A glutamine on one helix of the target, a ketosteroid isomerase-like protein from Actinomycetes, meets both the framework and the CDR3 loop of a 117-residue nanobody. The rest of the site includes aromatic and aliphatic helix residues and loops rich in proline. All structures and outcomes here are computed predictions, and none comes from an experiment.

Target sequence: MSTTTTSTALDVVSAYHAAWTSGDLDSAIALVADDVVVHAPGEDVIGKEAYREYLGGFLQIMTGHTPLAAFGDDQQAVLFYFPHTPVTQSAPASERFVVSDGKIKESHLVFDRLSYAPPEEAH

Starting nanobody: EVQLVESGGGLVQPGRSLTLSCAASGFTIRDHFAGWYRQAPGKQRELVAAIYYTQIYYADSVKGRFTISRDNAKNSIYLQMNSLRPEDTALYYCAAIDFMNGFHRYWGQGTQVTVSS

Modelled complex:
Amino acid sequence: MSTTTTSTALDVVSAYHAAWTSGDLDSAIALVADDVVVHAPGEDVIGKEAYREYLGGFLQIMTGHTPLAAFGDDQQAVLFYFPHTPVTQSAPASERFVVSDGKIKESHLVFDRLSYAPPEEAH
Amino acid sequence: EVQLVESGGGLVQPGRSLTLSCAASGFTIRDHFAGWYRQAPGKQRELVAAIYYTQIYYADSVKGRFTISRDNAKNSIYLQMNSLRPEDTALYYCAAIDFMNGFHRYWGQGTQVTVSS
């Protein structure tokens, strides 16, 4: 008797998120396609190496996180969570992922940039 | 052309104090998340203390012993380290992170702090 294991997009994204939020950037990036496109606030991050640098920069300030919700189907997943940083623990982040061939091919990142802005820029 | 230069590291006995300094050039440190990280042999780099405008962070392991400060006129940050312990031994890095430009980060070269008898 044989068994077949199929990873959903949520399975891939959950493994990715667990890896990088625990500081294991190498394992997280292994789940990302070489030609990934990440739509971040203010800029697109193109390619696996550029994304590694982007994620690594944020990881340097993370002190933890609080997951709130995760949903997905065979092709897409969405995470909603609160990163913990010295600046805030209540600024939400959400990421919508597209997964193909077991790898993240595209992401849309949404986070509250105002929570990270200098206090004087808040009117 | 951006530069962060740490100084003030050294060898000290347990219970003593050191002050680390980090001077920034090529950018205004006030506009960045600025902090001290340390890396002991065989360990991952960890955030020790940070300052962002009026917000200040300390790792639990150093609360009450370490104090971070910023002097905007000198474009510098400092780490006052009191009651030093052997487990504080590490290479200490100054870092600055631009939250508004893709979390772009700058690192200094590090200054060694060694706490032993």

Numbering is sequential along each chain and follows no antibody scheme. Each design makes one replacement in the current lead, the best binder so far, which is initially the starting nanobody.

Problem. Binder Gly102, in CDR3, only grazes target Glu43 and Tyr54. Which direction does predicted binding move with Gly102Gln?

Solution. Upward, and this design becomes the current lead. The glutamine rests against target Tyr54 and hydrogen-bonds to the backbone of target Glu43, while binder Met100 gains contact with target Pro118. A side chain here probably fills space that glycine leaves empty.

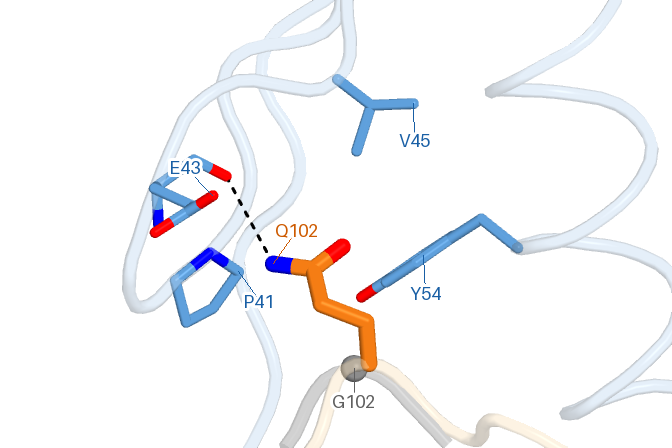
Gly102Gln, with the old residue in gray, the new side chain in orange, and target Pro41, Glu43, Val45 and Tyr54 in blue. Dashes in these pictures mark polar contacts in a single prediction; the text counts only contacts that most of the models share.

Problem. Binder Gln55, in CDR2, lies against target Val87 and hydrogen-bonds to its backbone. Is Gln55Phe predicted to make this binder stickier?

Solution. No, less sticky, so Gln55 stays. Phenylalanine touches target Val87 and Pro119, but its ring cannot supply the hydrogen bond, and binder Met100 loses target Pro118. The added nonpolar surface apparently fails to repay those losses.

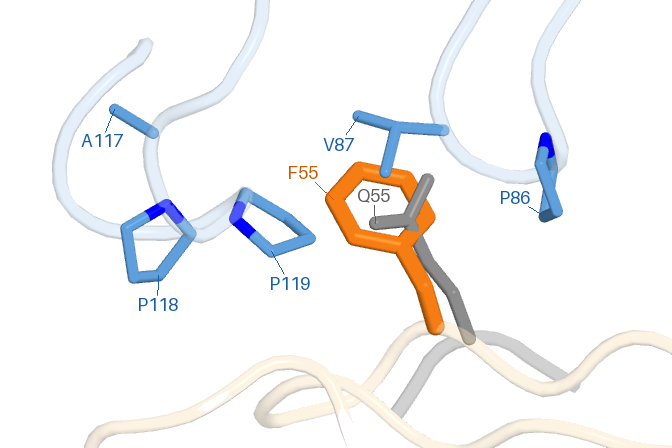
Gln55Phe beside target Pro86, Val87, Pro118 and Pro119.

Problem. Binder Tyr53, in CDR2, sits against target Pro118 and Pro119. Is Tyr53Arg harmful or helpful to the modelled complex?

Solution. Very harmful, and the current lead is unchanged. The variant cannot be placed reliably on the target, so its contacts are unknown. One possibility is that the long, flexible arginine fits poorly against the rigid proline pair.

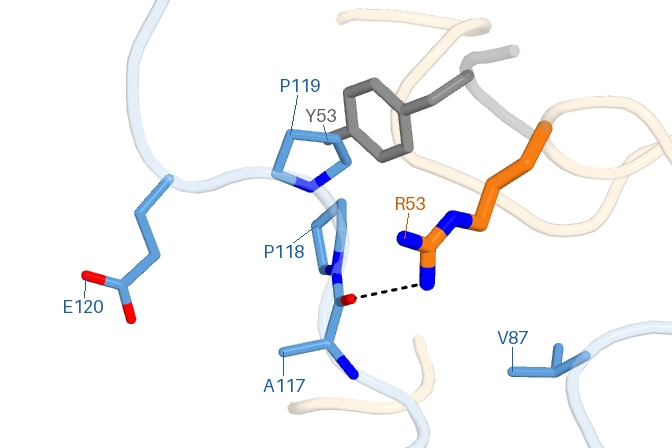
Tyr53Arg near target Ala117, Pro118, Pro119 and Glu120.

Problem. In the current lead, binder Ile97 of CDR3 leans on target Gln60, the helix glutamine. Would Ile97Thr hurt the binder's predicted grip?

Solution. Yes, binding is expected to weaken, and Ile97 is retained. Threonine makes no lasting contact with the target, and binder Met100 parts from target Pro118. Though branched like isoleucine, threonine is shorter and more polar, and probably cannot cover the helix surface.

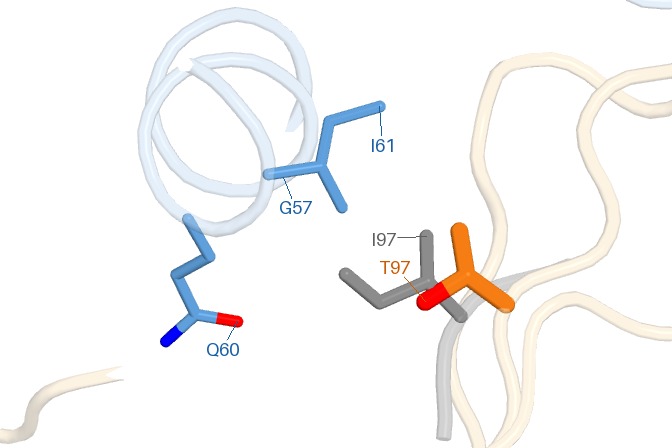
Ile97Thr with target Gly57, Gln60 and Ile61.

Problem. Binder Tyr53 still lies on target Pro118 and Pro119. Which way does computed binding move with Tyr53Glu?

Solution. Sharply downward, so the tyrosine stays. No dependable bound arrangement emerges. Since arginine and glutamate carry opposite charges and both fare badly, the sign of the charge is unlikely to be the cause. Their shared length and flexibility may matter, but there are no contacts to confirm it.

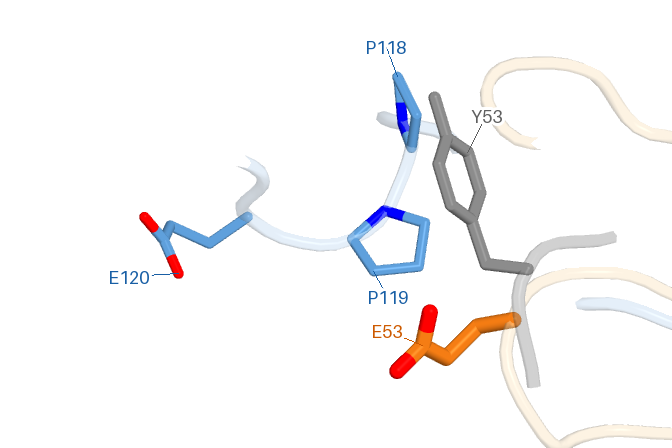
Tyr53Glu alongside target Pro118, Pro119 and Glu120.

Problem. Binder Phe99, in CDR3, nestles among target Ile61, Val87 and Tyr116. Does Phe99Leu make the modelled binder stickier?

Solution. Yes, stickier in the prediction, and the current lead now carries Gly102Gln + Phe99Leu. Leucine keeps the same partners. Binder Met100 gains a backbone hydrogen bond to target Arg113 and contact with target Tyr116, and binder Ile97 reaches target Ile61, though binder Leu47 loses target Pro86. The smaller hydrophobic side chain may let the surrounding loop settle more closely.

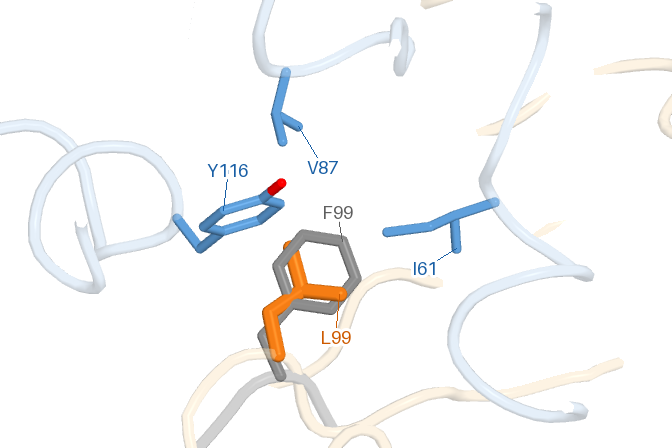
Phe99Leu among target Ile61, Val87 and Tyr116.

Problem. Binder Phe33, in CDR1, touches target Ile61, Pro86 and Val87. Is Phe33Gln expected to harm or help the complex?

Solution. To harm it, and the replacement is dropped. Glutamine keeps only target Pro86, which binder Ala50 now also touches. The phenyl ring seems to bridge nonpolar groups on the target's helix and loop, a job less suited to a narrow side chain with a polar tip.

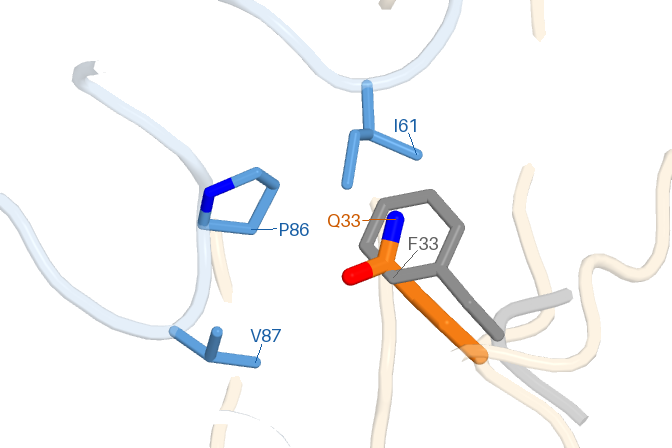
Phe33Gln facing target Ile61, Pro86 and Val87.

Problem. Binder Tyr57, in CDR2, covers target Thr63 and Pro86. Would Tyr57Asp loosen the binder's computed hold on the target?

Solution. Yes, predicted binding weakens, so Tyr57 remains. Aspartate touches target Pro86 but misses Thr63, and binder Met100 loses target Tyr116. A short carboxylate is probably a poor substitute for a broad ring across this patch.

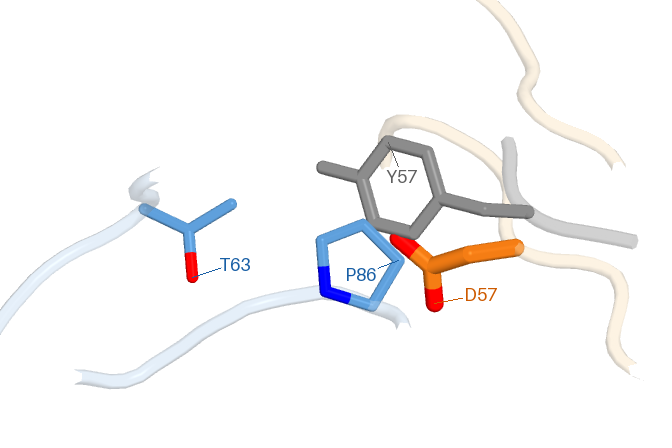
Tyr57Asp next to target Thr63 and Pro86.

Problem. Binder Arg30, in CDR1, has no consistent contact with the target. Where does Arg30Phe move predicted binding?

Solution. Nowhere much; it stays about flat, and the current lead keeps Arg30. Phenylalanine finds no regular partner either, and binder Met100 loses target Tyr116 at little apparent cost. Even a drastic change of chemistry probably matters little when the side chain lies outside the interface.

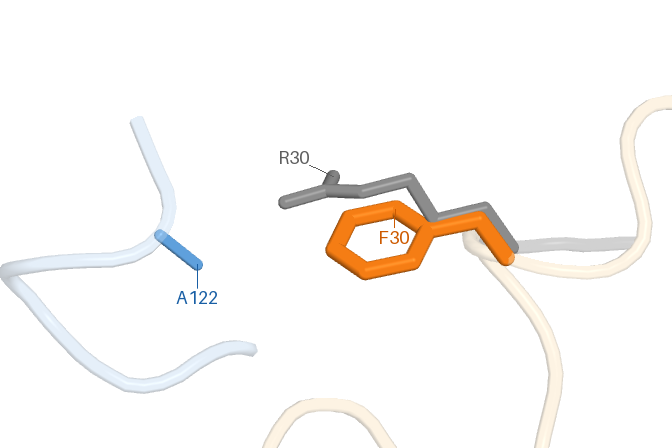
Arg30Phe shown with target Ala122.

Problem. Binder Gln102 rests on target Tyr54 and hydrogen-bonds to the backbone of target Glu43. Is Gln102Asn expected to make the binder stickier?

Solution. No, about equally sticky, and Gln102 stays. The shorter amide keeps target Tyr54 but gives up the hydrogen bond, while binder Met100 loses target Tyr116. This suggests that the advantage over glycine owes more to touching the target's Tyr54 than to the hydrogen bond.

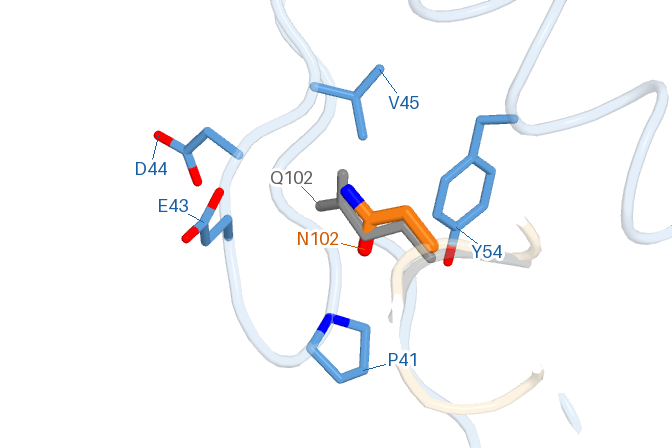
Gln102Asn near target Glu43, Asp44, Val45 and Tyr54.

Problem. Binder Phe103, in CDR3, is surrounded by target Tyr54, Gly57, Phe58, Ile61 and Phe111. Is Phe103Ala harmful or helpful to the predicted complex?

Solution. Severely harmful, and it is not carried forward. The modelling yields no trustworthy placement of the binder. Alanine is nonpolar but lacks the ring, so it would presumably leave this largely aromatic pocket unfilled.

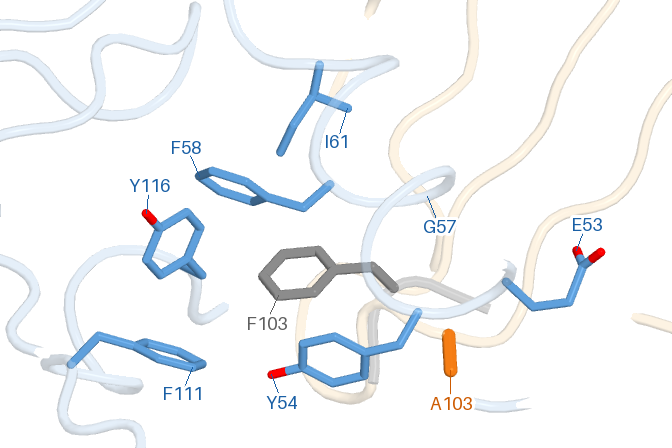
Phe103Ala, with the variant laid onto the earlier design's pose, among target Tyr54, Gly57, Phe58, Ile61 and Phe111.

Problem. Binder Phe103 occupies the same pocket, lined by target Tyr54, Gly57, Phe58, Ile61 and Phe111. Would Phe103Asp hurt the modelled grip?

Solution. Yes, greatly, and Phe103 is kept. Aspartate maintains no contact with the target. The neighbours change too: binder Leu99 and Met100 both lose target Tyr116, and binder Ile97 trades target Ile61 for Gly57. Burying a charge among hydrophobic groups is costly, and without the ring CDR3 probably loses its anchor.

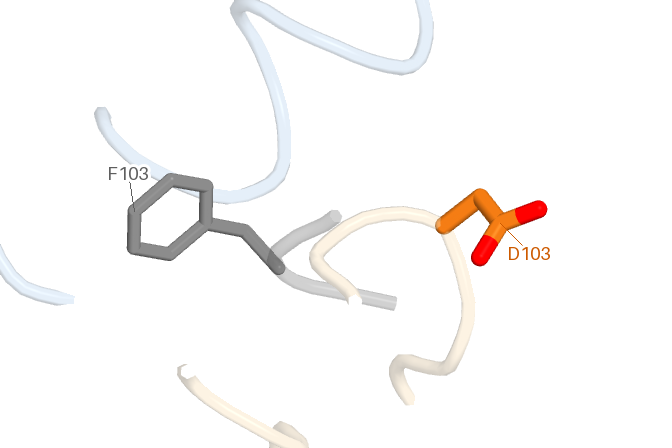
Phe103Asp, with the old binder laid onto the new pose and no target residue close enough to be drawn.

Problem. In the current lead, binder Tyr53 continues to contact target Pro118 and Pro119. Which direction does predicted binding take with Tyr53Asp?

Solution. Neither; it stays roughly level, and the current lead keeps its tyrosine. Aspartate touches both prolines, while binder Arg105 moves its hydrogen bond from the backbone of target Gly56 to that of target Glu53. The position can evidently do without a ring and accept a charge. Compactness may help, but the contacts do not explain the gap between aspartate and glutamate. This design also carries Phe99Leu, which the glutamate and arginine designs lack.

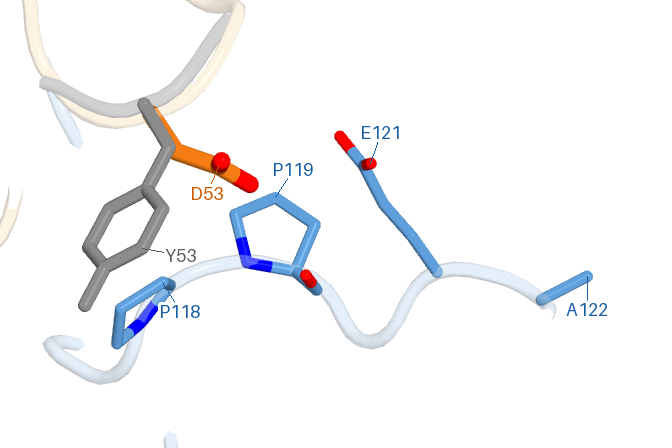
Tyr53Asp beside target Pro118, Pro119, Glu121 and Ala122.

Problem. Binder Ile97 now rests against target Ile61. Does Ile97Met make the binder stickier in the prediction?

Solution. No, about as sticky as before, so Ile97 stays. Methionine spreads over target Gly57, Gln60 and Ile61, while binder Arg105 leaves target Gly56 and hydrogen-bonds to the backbone of target Glu53. Taken with the threonine result, this suggests that a nonpolar side chain long enough to reach the helix suffices.

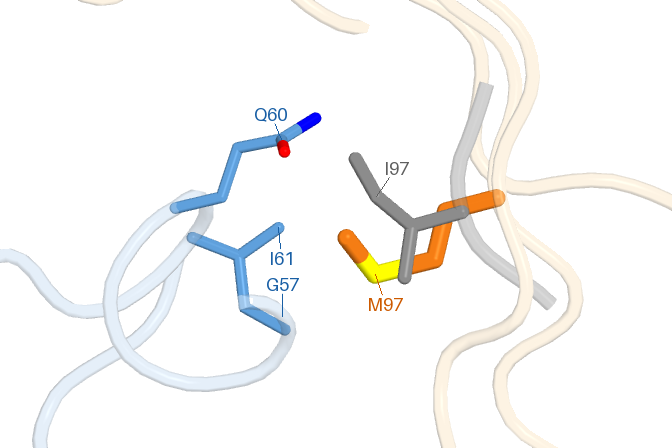
Ile97Met against target Gly57, Gln60 and Ile61.

Problem. Binder Arg105, in CDR3, forms a salt bridge with target Glu53, hydrogen-bonds to the backbone of target Gly56, and lies along target Gly56, Gly57 and Gln60. Is Arg105Glu harmful or helpful to the computed complex?

Solution. Helpful, and the replacement joins the current lead. Glutamate hydrogen-bonds to the backbone of target Gly57 and touches target Gly57 and Gln60. The salt bridge is gone, as is the contact of binder Met100 with target Tyr116. Exposed salt bridges often contribute little because water competes for both charges, but the contacts alone do not account for the gain.

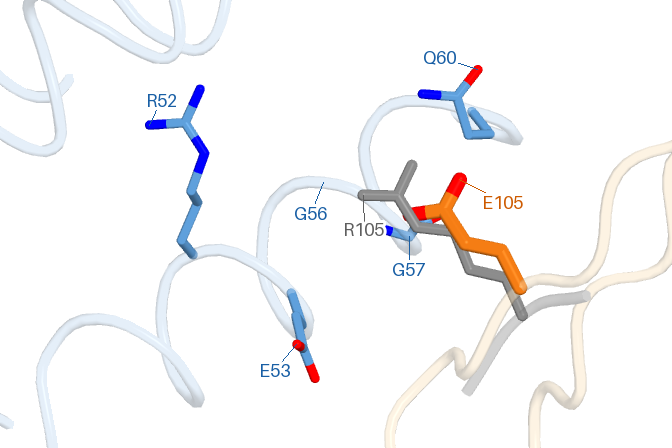
Arg105Glu near target Arg52, Glu53, Gly56, Gly57 and Gln60.

Problem. With Arg105Glu in place, binder Gln102 touches target Tyr54 without a hydrogen bond to target Glu43. Would Gln102Asn hurt the predicted grip in this setting?

Solution. No, binding is expected to hold about steady, and the current lead stands. Asparagine also rests on target Tyr54, so either amide appears able to supply the useful contact.

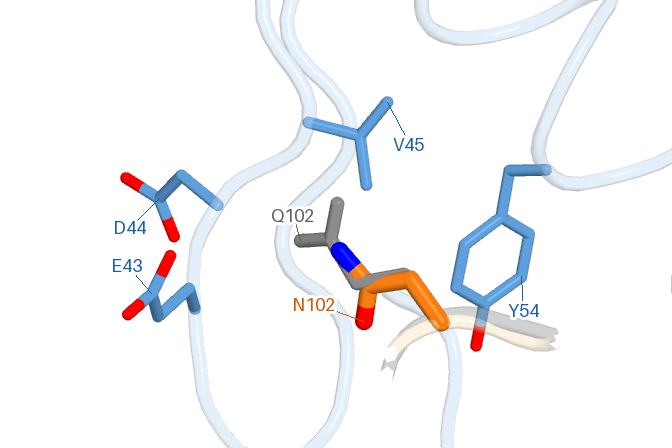
Gln102Asn with target Glu43, Asp44, Val45 and Tyr54.

The best design overall is Phe99Leu + Gly102Gln + Arg105Glu. It is predicted to bind far better than the starting nanobody, and its interface is modelled with confidence.

Final sequence: EVQLVESGGGLVQPGRSLTLSCAASGFTIRDHFAGWYRQAPGKQRELVAAIYYTQIYYADSVKGRFTISRDNAKNSIYLQMNSLRPEDTALYYCAAIDLMNQFHEYWGQGTQVTVSS

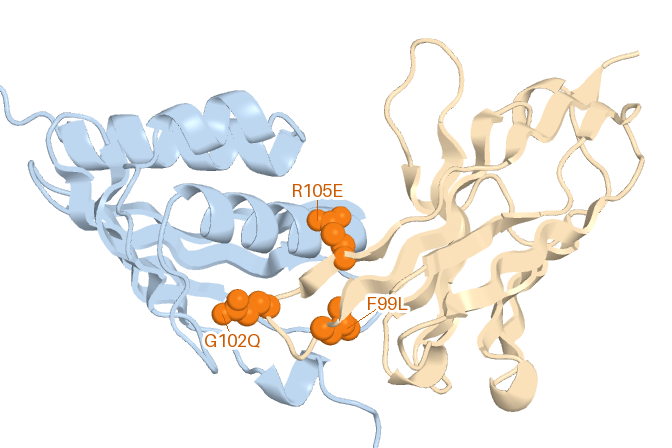
The whole final complex, with the target in pale blue, the binder in pale orange, and the side chains that differ from the start as orange spheres.

The predictions favor a binder with a hydrophobic centre. Binder Phe103 appears to be the anchor, filling the pocket of target Tyr54, Gly57, Phe58, Ile61 and Phe111. Around target Ile61, the binder does well with phenylalanine at 33, leucine in preference to phenylalanine at 99, and isoleucine or methionine at 97.

Toward the edges, the predictions favor binder Tyr57 over target Thr63 and Pro86, tyrosine or aspartate at binder position 53 against the proline pair, glutamine or asparagine at 102, and glutamate over arginine at 105. Binder Gln55 is preferred to phenylalanine, although its contact does not persist in the final model. Binder Tyr37 and Trp107 meet target Gln60, and binder Tyr52 and Met100 meet target Ala117 and Pro118, but no replacement tests their importance.

The changes to avoid, according to these predictions, are a tiny or acidic side chain at binder position 103, smaller polar ones at 33, 57 and 97, and long charged ones at 53.